Mutating a nanobody against a SnoaL-like protein

A tryptophan on one of the target's helices is the landmark of this site, one of a cluster of aromatic side chains bordered by strands and loops. The target is a SnoaL-like domain-containing protein from Gammaproteobacteria, and the binder is a nanobody of 120 residues. Every structure and outcome here is a computed prediction, untested at the bench.

Target sequence: MQKDTCVAQVLEAARVLVAAFARTDTEAYFAAFSEDASFIFHTWPQPLLSRAAYREVWEGWLRDDGFEVLECQSSNTFVSLQGEDVAIFTHDVATRLRIQGEESLSHERETIVFRREPQQGRWLAVHEHLSPAPAP

Starting nanobody: QVQLQESGGGLVQAGGSLRLSCAASGSGFRFDIMGWYRQAPGKQRELVAHSTSDGSTKYADSVKGRFTISRDNAKNTVYLQMNSLKPEDTAVYYCNAFKWGPPHTALDYWGQGTQVTVSS

Co-folded model of the target and the binder:
């Protein structure tokens, strides 16, 4: 598979993931991750070591905290291919969301590692790392 | 809108005591971490003490044994008892309140600061 084709596929997978998050679309969002995906969020005290573990806390935020993503803007995207089946995607992200009646706006850097599935050829996120943007 | 209001700062002689208070208003949630930072002129802001909602505490080495943090979760208020004050404790003291939450959340709030001046 040509490198340009792989990069385009990873960028599209990232776009779909970000769009699903921006809509607070639980089913579409979690469909973007592998079952064994892991997550490191500076806003959460523990790593989340499976898709199911992350989905459990996500549904808790929806149920108990009025969580809703209002906007999510991706910029400065970059893809680094690691062979034919793994890609590192990075971007800057600006997110507006509501939780417990408060709106917030954040600016962060995010790394998403994608892996291509052997049977379906689809790129799924297997790891997400979120960090604050550097101080100005 | 969440607001943090500090009080209790002022001028005190070395060896004296002050009690700082910080009340959080404008939110319906209890913060996971509330605490105090300080900044002296020309220095970086540094942690003084913080307290988690389960009662765990952490102190900067320079204040251990002299300062005591406490919080009243029902009032969303954190206190800093400062005993045996030294001139080196002179700084603006800032209240901080933080809540764990979803990715991309910014629930990290700061007060305006209160001046503490310790004269020799």
């Amino acid at each position: 598979m040509q490198k340009d084709t792989c990069v385009a596929q990873v960028l599209e997978a990232a776009r779909v993931l970000v769009a699903a998050f921006a809509r607070t679309d639980t089913e579409a969002y979690f469909a973007a991750f592998s079952e064994d995906a892991s997550f490191i969020f500076h806003t959460w005290p523990q790593p989340l070591l499976s898709r199911a573990a992350y989905r459990e806390v996500w549904e808790g935020w929806l149920r108990d905290d009025g969580f809703e993503v209002l906007e999510c803007q991706s910029s400065n995207t970059f893809v680094s291919l690691q062979g034919e089946d793994v890609a590192i995607f990075t971007h800057d992200v600006a997110t507006r969301l509501r939780i417990q009646g408060e709106e917030s706006l954040s600016h962060e850097r995010e790394t998403i590692v994608f892996r291509r599935e052997p049977q379906q050829g689809r790129w799924l996120a297997v790891h997400e790392h979120l960090s604050p943007a550097p101080a100005p | 809108q969440v607001q943090l209001q500090e009080s209790g700062g002022g001028l005190v002689q070395a060896g004296g005591s002050l009690r700082l208070s910080c009340a959080a208003s404008g939110s319906g949630f209890r913060f996971d971490i509330m605490g105090w930072y300080r900044q002296a002129p020309g220095k970086q802001r540094e942690l003084v003490a913080h307290s988690t909602s389960d009662g765990s505490t952490k102190y900067a080495d320079s204040v251990k044994g002299r300062f005591t943090i406490s919080r009243d979760n029902a009032k969303n208020t954190v206190y800093l008892q400062m005993n045996s004050l030294k001139p080196e404790d002179t700084a603006v003291y800032y209240c901080n309140a933080f809540k764990w939450g979803p990715p991309h959340t910014a629930l990290d709030y700061w007060g305006q600061g209160t001046q503490v001046t310790v004269s020799s």

Residues are numbered sequentially along each chain, not by an antibody scheme. At the start, the binder's CDR3 makes most of the contacts. Its P102 and P103 lie against that tryptophan, target W61, while its W100 and G101 run along the target loop around T43 and its H104 reaches in among the strands. Off to one side, binder V2 and F29 meet target E102 and Q100, respectively. Each mutant is built on the best design so far, the incumbent, and compared with it. All mutations are in the binder.

Mutant 1 carries T105G in CDR3, and predicted affinity increases. The threonine only grazes target T43, L97, I99 and S104, and the glycine does the same. The gains are nearby, where binder K99, A106 and L107 now rest against target Q100, T43 and E102, respectively. Removing a beta-branched side chain may let the loop settle more closely. This mutant becomes the incumbent.

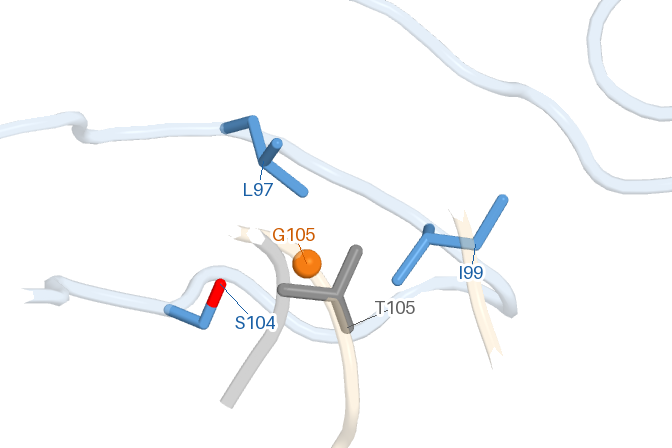
T105G is shown with the old side chain in gray, the new residue in orange, and target L97, I99 and S104 in blue. In every panel, a dashed line is a polar contact in that particular model; the text goes by what most predictions agree on, which may be fewer bonds.

Mutant 2 combines G26W in CDR1 with P102V in CDR3, and predicted affinity decreases sharply. In the incumbent, G26 hardly reaches target E102, whereas P102 nestles against target W61, F67 and I99 and hydrogen-bonds through its backbone to T43. The mutant cannot be placed reliably, so there are no new contacts to read. The proline is the likelier loss, but the bulky tryptophan could also contribute. Neither mutation is kept.

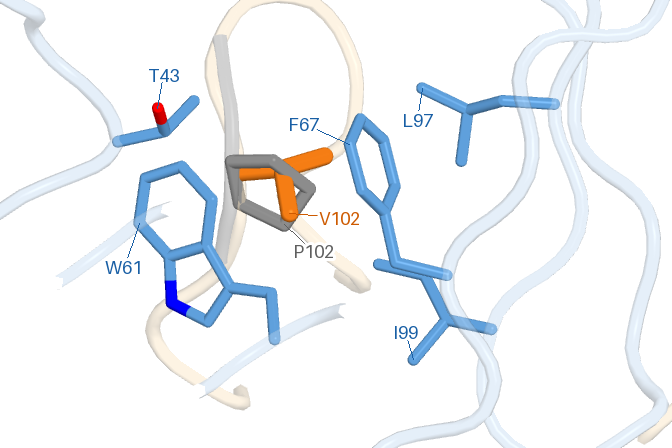
P102V is shown with target T43, W61, F67, L97 and I99.

Mutant 3, with S27L in CDR1 and H104G in CDR3, increases predicted affinity. Position 27 has no lasting contact either way. The histidine gives up a good deal: packing against target F21, V93, T95, E108 and L130, and a hydrogen bond to E108. Glycine keeps the backbone hydrogen bond to target S106 and makes others to S104 and E108. Meanwhile, binder P102 picks up target L97, and binder P103 leaves target Y54. A backbone lying close to these strands may suit them better than an inserted ring, though the mutations are not tested separately. Both pass into the new incumbent.

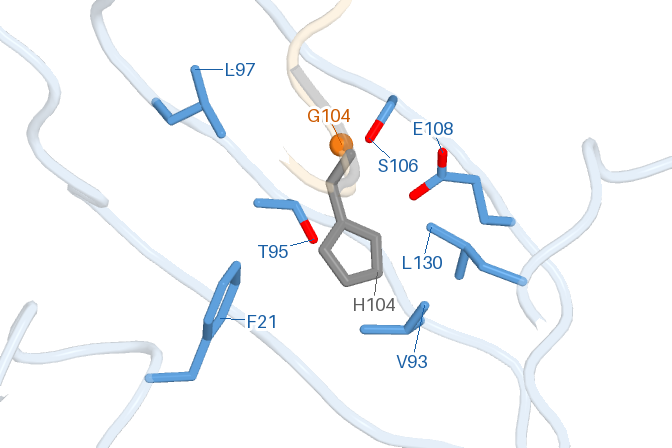
H104G is shown among target F21, V93, T95, L97, S106, E108 and L130.

Mutant 4 introduces K99L in CDR3, and predicted affinity decreases. Leucine leans on target Q100 just as lysine does, so the contacts do not explain the drop. A flexible side chain with a polar tip may simply be a better neighbour for a glutamine. The lysine stays.

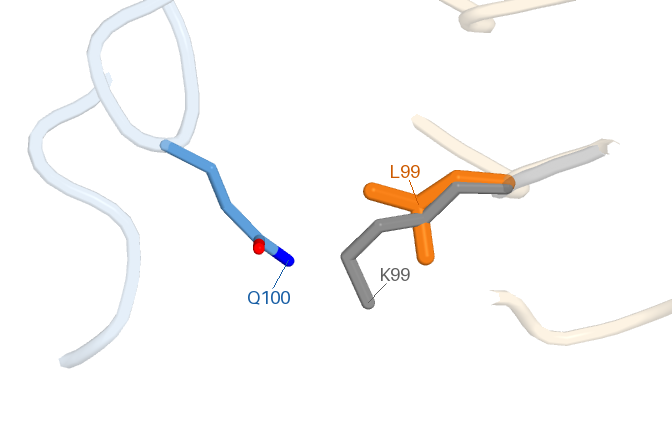
K99L is shown beside target Q100.

Mutant 5 pairs P103I with Y109R, both in CDR3, and brings a large decrease in predicted affinity. Isoleucine retains the proline's contacts with target F21 and F41 but exchanges W61 for L130. Arginine replaces the tyrosine's hydrogen bond to target E102 with a salt bridge. Binder K99 also forms one, with target D65, as it leaves Q100, and binder F29 and L107 come away from target E102. The new charge pairs apparently cannot make up for the disturbed packing, and the incumbent stands.

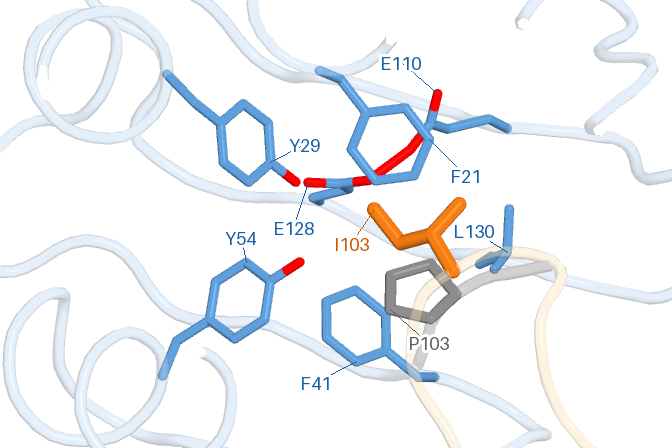
P103I is shown with target residues including F21, F41, Y54 and L130.

Mutant 6 has G28I in CDR1 and F98L in CDR3, and its predicted affinity decreases. Neither position holds the target before or after, yet binder V2, F29 and Y109 all lose contact with target E102. This suggests an indirect effect on how the loops are supported. Both mutations are dropped.

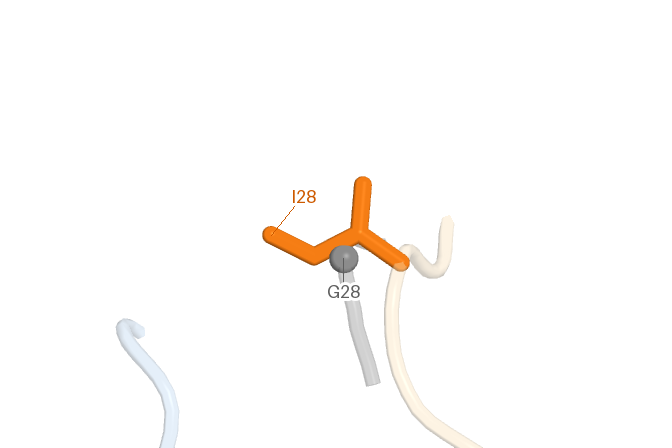
G28I is shown with no target residue near enough to draw.

Mutant 7 is P102G alone, and predicted affinity decreases steeply. Glycine preserves the backbone hydrogen bond to target T43 but has nothing to replace the ring against target W61, F67, L97 and I99. Binder G101 loses part of its hydrogen bonding to target T43, and binder F29 and Y109 release target E102, although binder K99 gains a salt bridge to target D65. Here the proline's importance is isolated: it probably both fills a hydrophobic hollow and stiffens the turn. It remains in place.

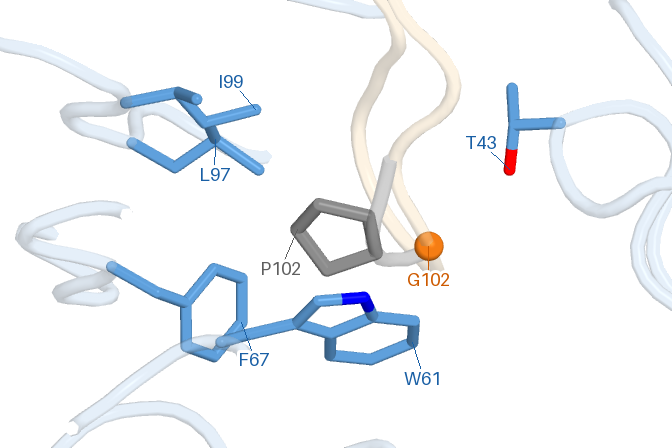
P102G is shown with target T43, W61, F67, L97 and I99.

Mutant 8, F29H in CDR1 with Y109Q in CDR3, decreases predicted affinity. The phenylalanine spans target Q100 and E102, while histidine keeps only Q100, adding a hydrogen bond to it. Glutamine fails to reproduce the tyrosine's hydrogen bond to target E102. That glutamate also loses binder L107, though it gains a backbone hydrogen bond from binder Q1. Thinner packing around it is a plausible cost, and the incumbent is unchanged.

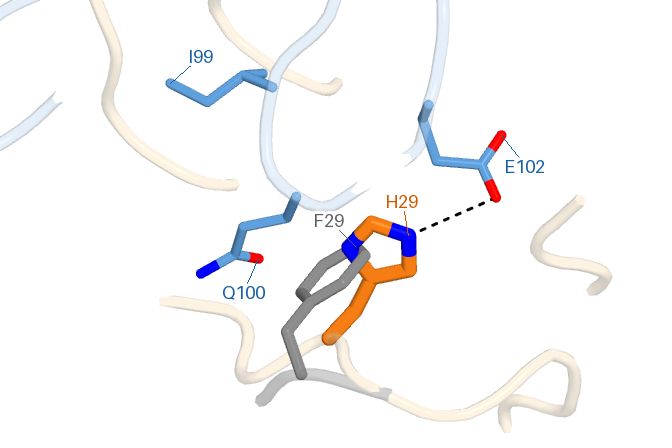
F29H is shown near target I99, Q100 and E102.

Mutant 9 changes adjacent CDR3 residues, W100S and G101T, and predicted affinity decreases greatly. The tryptophan covers target T43, W44 and P45; serine holds only W44 of these and hydrogen-bonds to target W61. Threonine still bonds to target T43, but the glycine's backbone-to-backbone pairing is gone, as is the bond from binder P102. Binder R30 finds target D64, D65 and Q100, while binder V2 and K99 lose their packing. Scattered polar contacts seem a poor substitute for a close fit along this target loop. Neither mutation goes forward.

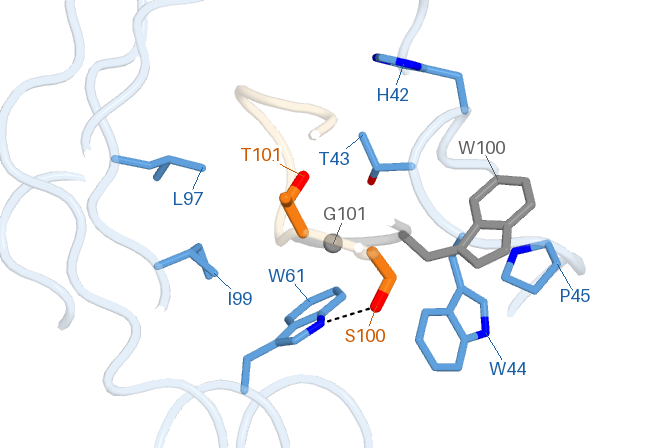
W100S and G101T are shown with target residues including T43, W44, P45 and W61.

Mutant 10 carries G101L and G104S, and the decrease in predicted affinity is large. Both glycines work through their backbones, the first with target T43 and the second with target S104, S106 and E108. No trustworthy bound arrangement emerges for the mutant. Added side chains could crowd these close approaches or disfavor the loop's backbone angles, but either mutation might be responsible. The glycines are retained.

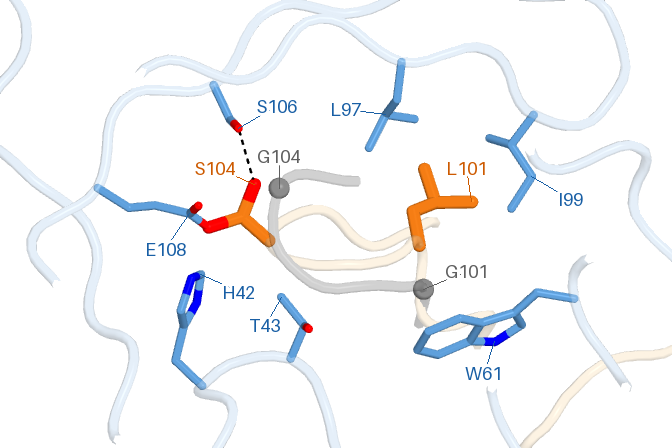
G101L and G104S are shown with target residues including T43, W61, S106 and E108.

Mutant 11 joins W100Y to G104V, and predicted affinity decreases sharply. Its position on the target is too uncertain to interpret. Tyrosine offers less surface than tryptophan for target T43, W44 and P45, and a branched valine might push the backbone away from target S106 and E108. Since histidine fits at binder position 104 in the starting design, size alone is unlikely to be the explanation. The incumbent holds.

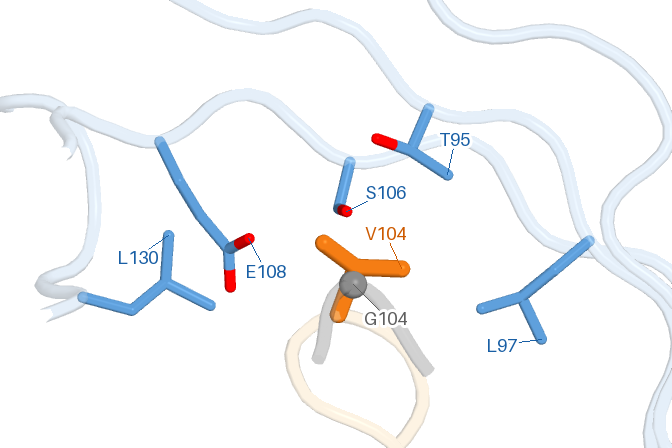
G104V is shown with target T95, L97, S106, E108 and L130.

Mutant 12, with P103V and L107M in CDR3, shows a large decrease in predicted affinity. Valine keeps target F21, F41 and W61 and even adds L130. Methionine keeps target I99 but loses E102, and binder V2, F29 and K99 shed packing around target Q100 and E102. As with isoleucine at 103, hydrophobic contact survives locally while the flank loosens, hinting that proline sets the loop's shape. Both substitutions come with a second mutation, however, so that remains an inference. This pair is discarded.

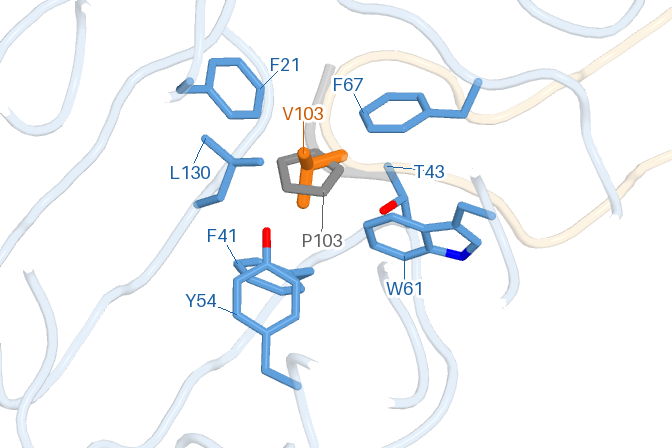
P103V is shown among target residues including F21, F41, W61 and L130.

Mutant 13 combines F29G and L107Q, and predicted affinity decreases. Where the phenylalanine lies against target Q100 and E102, glycine merely brushes Q100. Glutamine holds target I99 but, unlike leucine, misses E102. Binder V2 also loses target E102, and binder P102 loses target L97. Taking nonpolar surface from this flank probably loosens it, and the incumbent is kept.

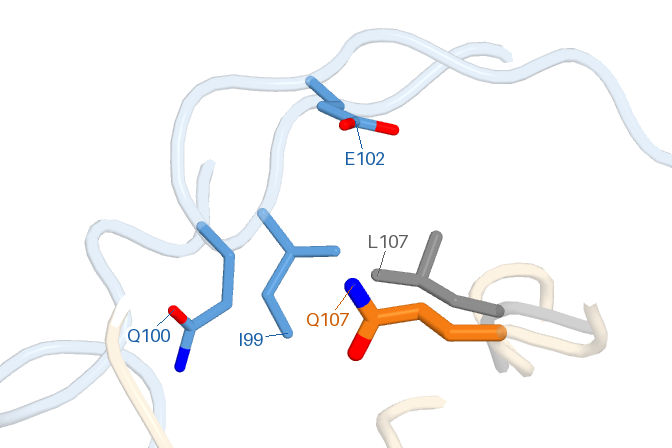
L107Q is shown beside target I99, Q100 and E102.

Mutant 14 introduces P102R and Y109P, and predicted affinity decreases steeply. No dependable complex is obtained. Arginine would bring a long, charged chain to where the proline meets target W61, F67, L97 and I99. Proline at 109 would remove the tyrosine's hydrogen bond to target E102 and might distort the base of CDR3. Either could do the damage, and neither is adopted.

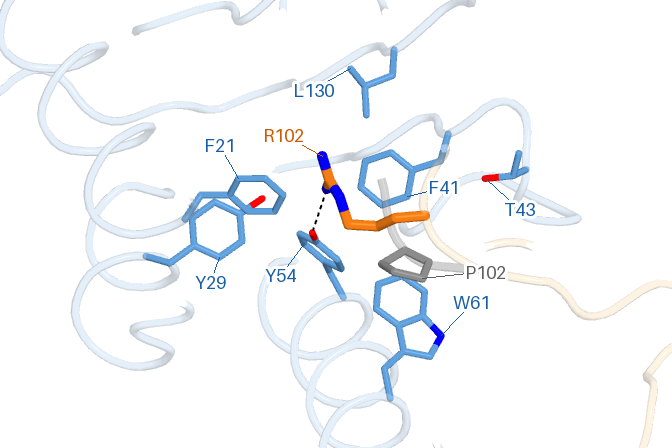
P102R is shown with target residues including F21, F41, T43 and W61.

Mutant 15 pairs G105L with L107I, and predicted affinity increases. Leucine packs against target L97, which the glycine only skims, and binder P102 gives up that contact. Residue 107 switches from target I99 and E102 to H42 and T43. New backbone hydrogen bonds link binder A106 to target S104 and binder R30 to target Q100. That glutamine also gains a hydrogen bond from binder K99, while losing packing from K99 and F29. Leucine, unbranched at its beta carbon, may reach a hydrophobic patch that the original threonine cannot, although the gain belongs to the pair. This mutant becomes the incumbent.

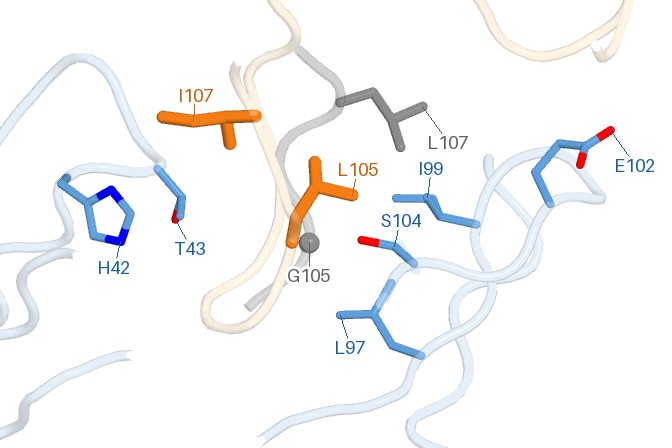
G105L and L107I are shown with target H42, T43, L97, I99, E102 and S104.

The best design overall is mutant 15, which differs from the start by S27L, H104G, T105L (by way of glycine) and L107I. Its predicted affinity is far higher than the starting nanobody's, and its interface is modelled with confidence.

Final nanobody: QVQLQESGGGLVQAGGSLRLSCAASGLGFRFDIMGWYRQAPGKQRELVAHSTSDGSTKYADSVKGRFTISRDNAKNTVYLQMNSLKPEDTAVYYCNAFKWGPPGLAIDYWGQGTQVTVSS

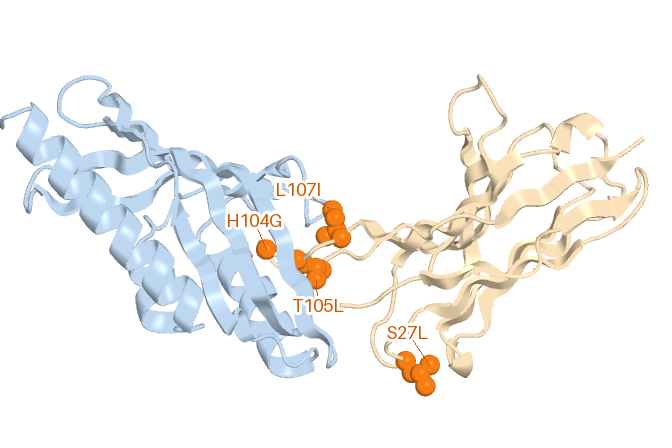
The whole final complex is shown with the target in pale blue, the binder in pale orange and the side chains that differ from the start as orange spheres.

Against this target, the predictions favor an interface carried by binder residues 100 to 107. They favor a broad aromatic at 100 to cover target T43 to P45, and glycine at 101 to pair with the backbone of target T43. Prolines at 102 and 103 suit the aromatic cluster around target W61, with the cleanest evidence at 102. Glycine at 104 and the backbone of 106 provide hydrogen bonds along the target strand from S104 to E108. Aliphatic side chains at 105 and 107 do well together, the first against target L97 and the second against target H42 and T43. On the flank, the preference is to keep binder V2, F29, K99 and Y109 around target Q100 and E102. The changes to avoid are replacing either proline, shrinking the tryptophan, adding side chains at 101 or 104, and accepting new salt bridges at the cost of packing, though most of these warnings rest on paired mutations.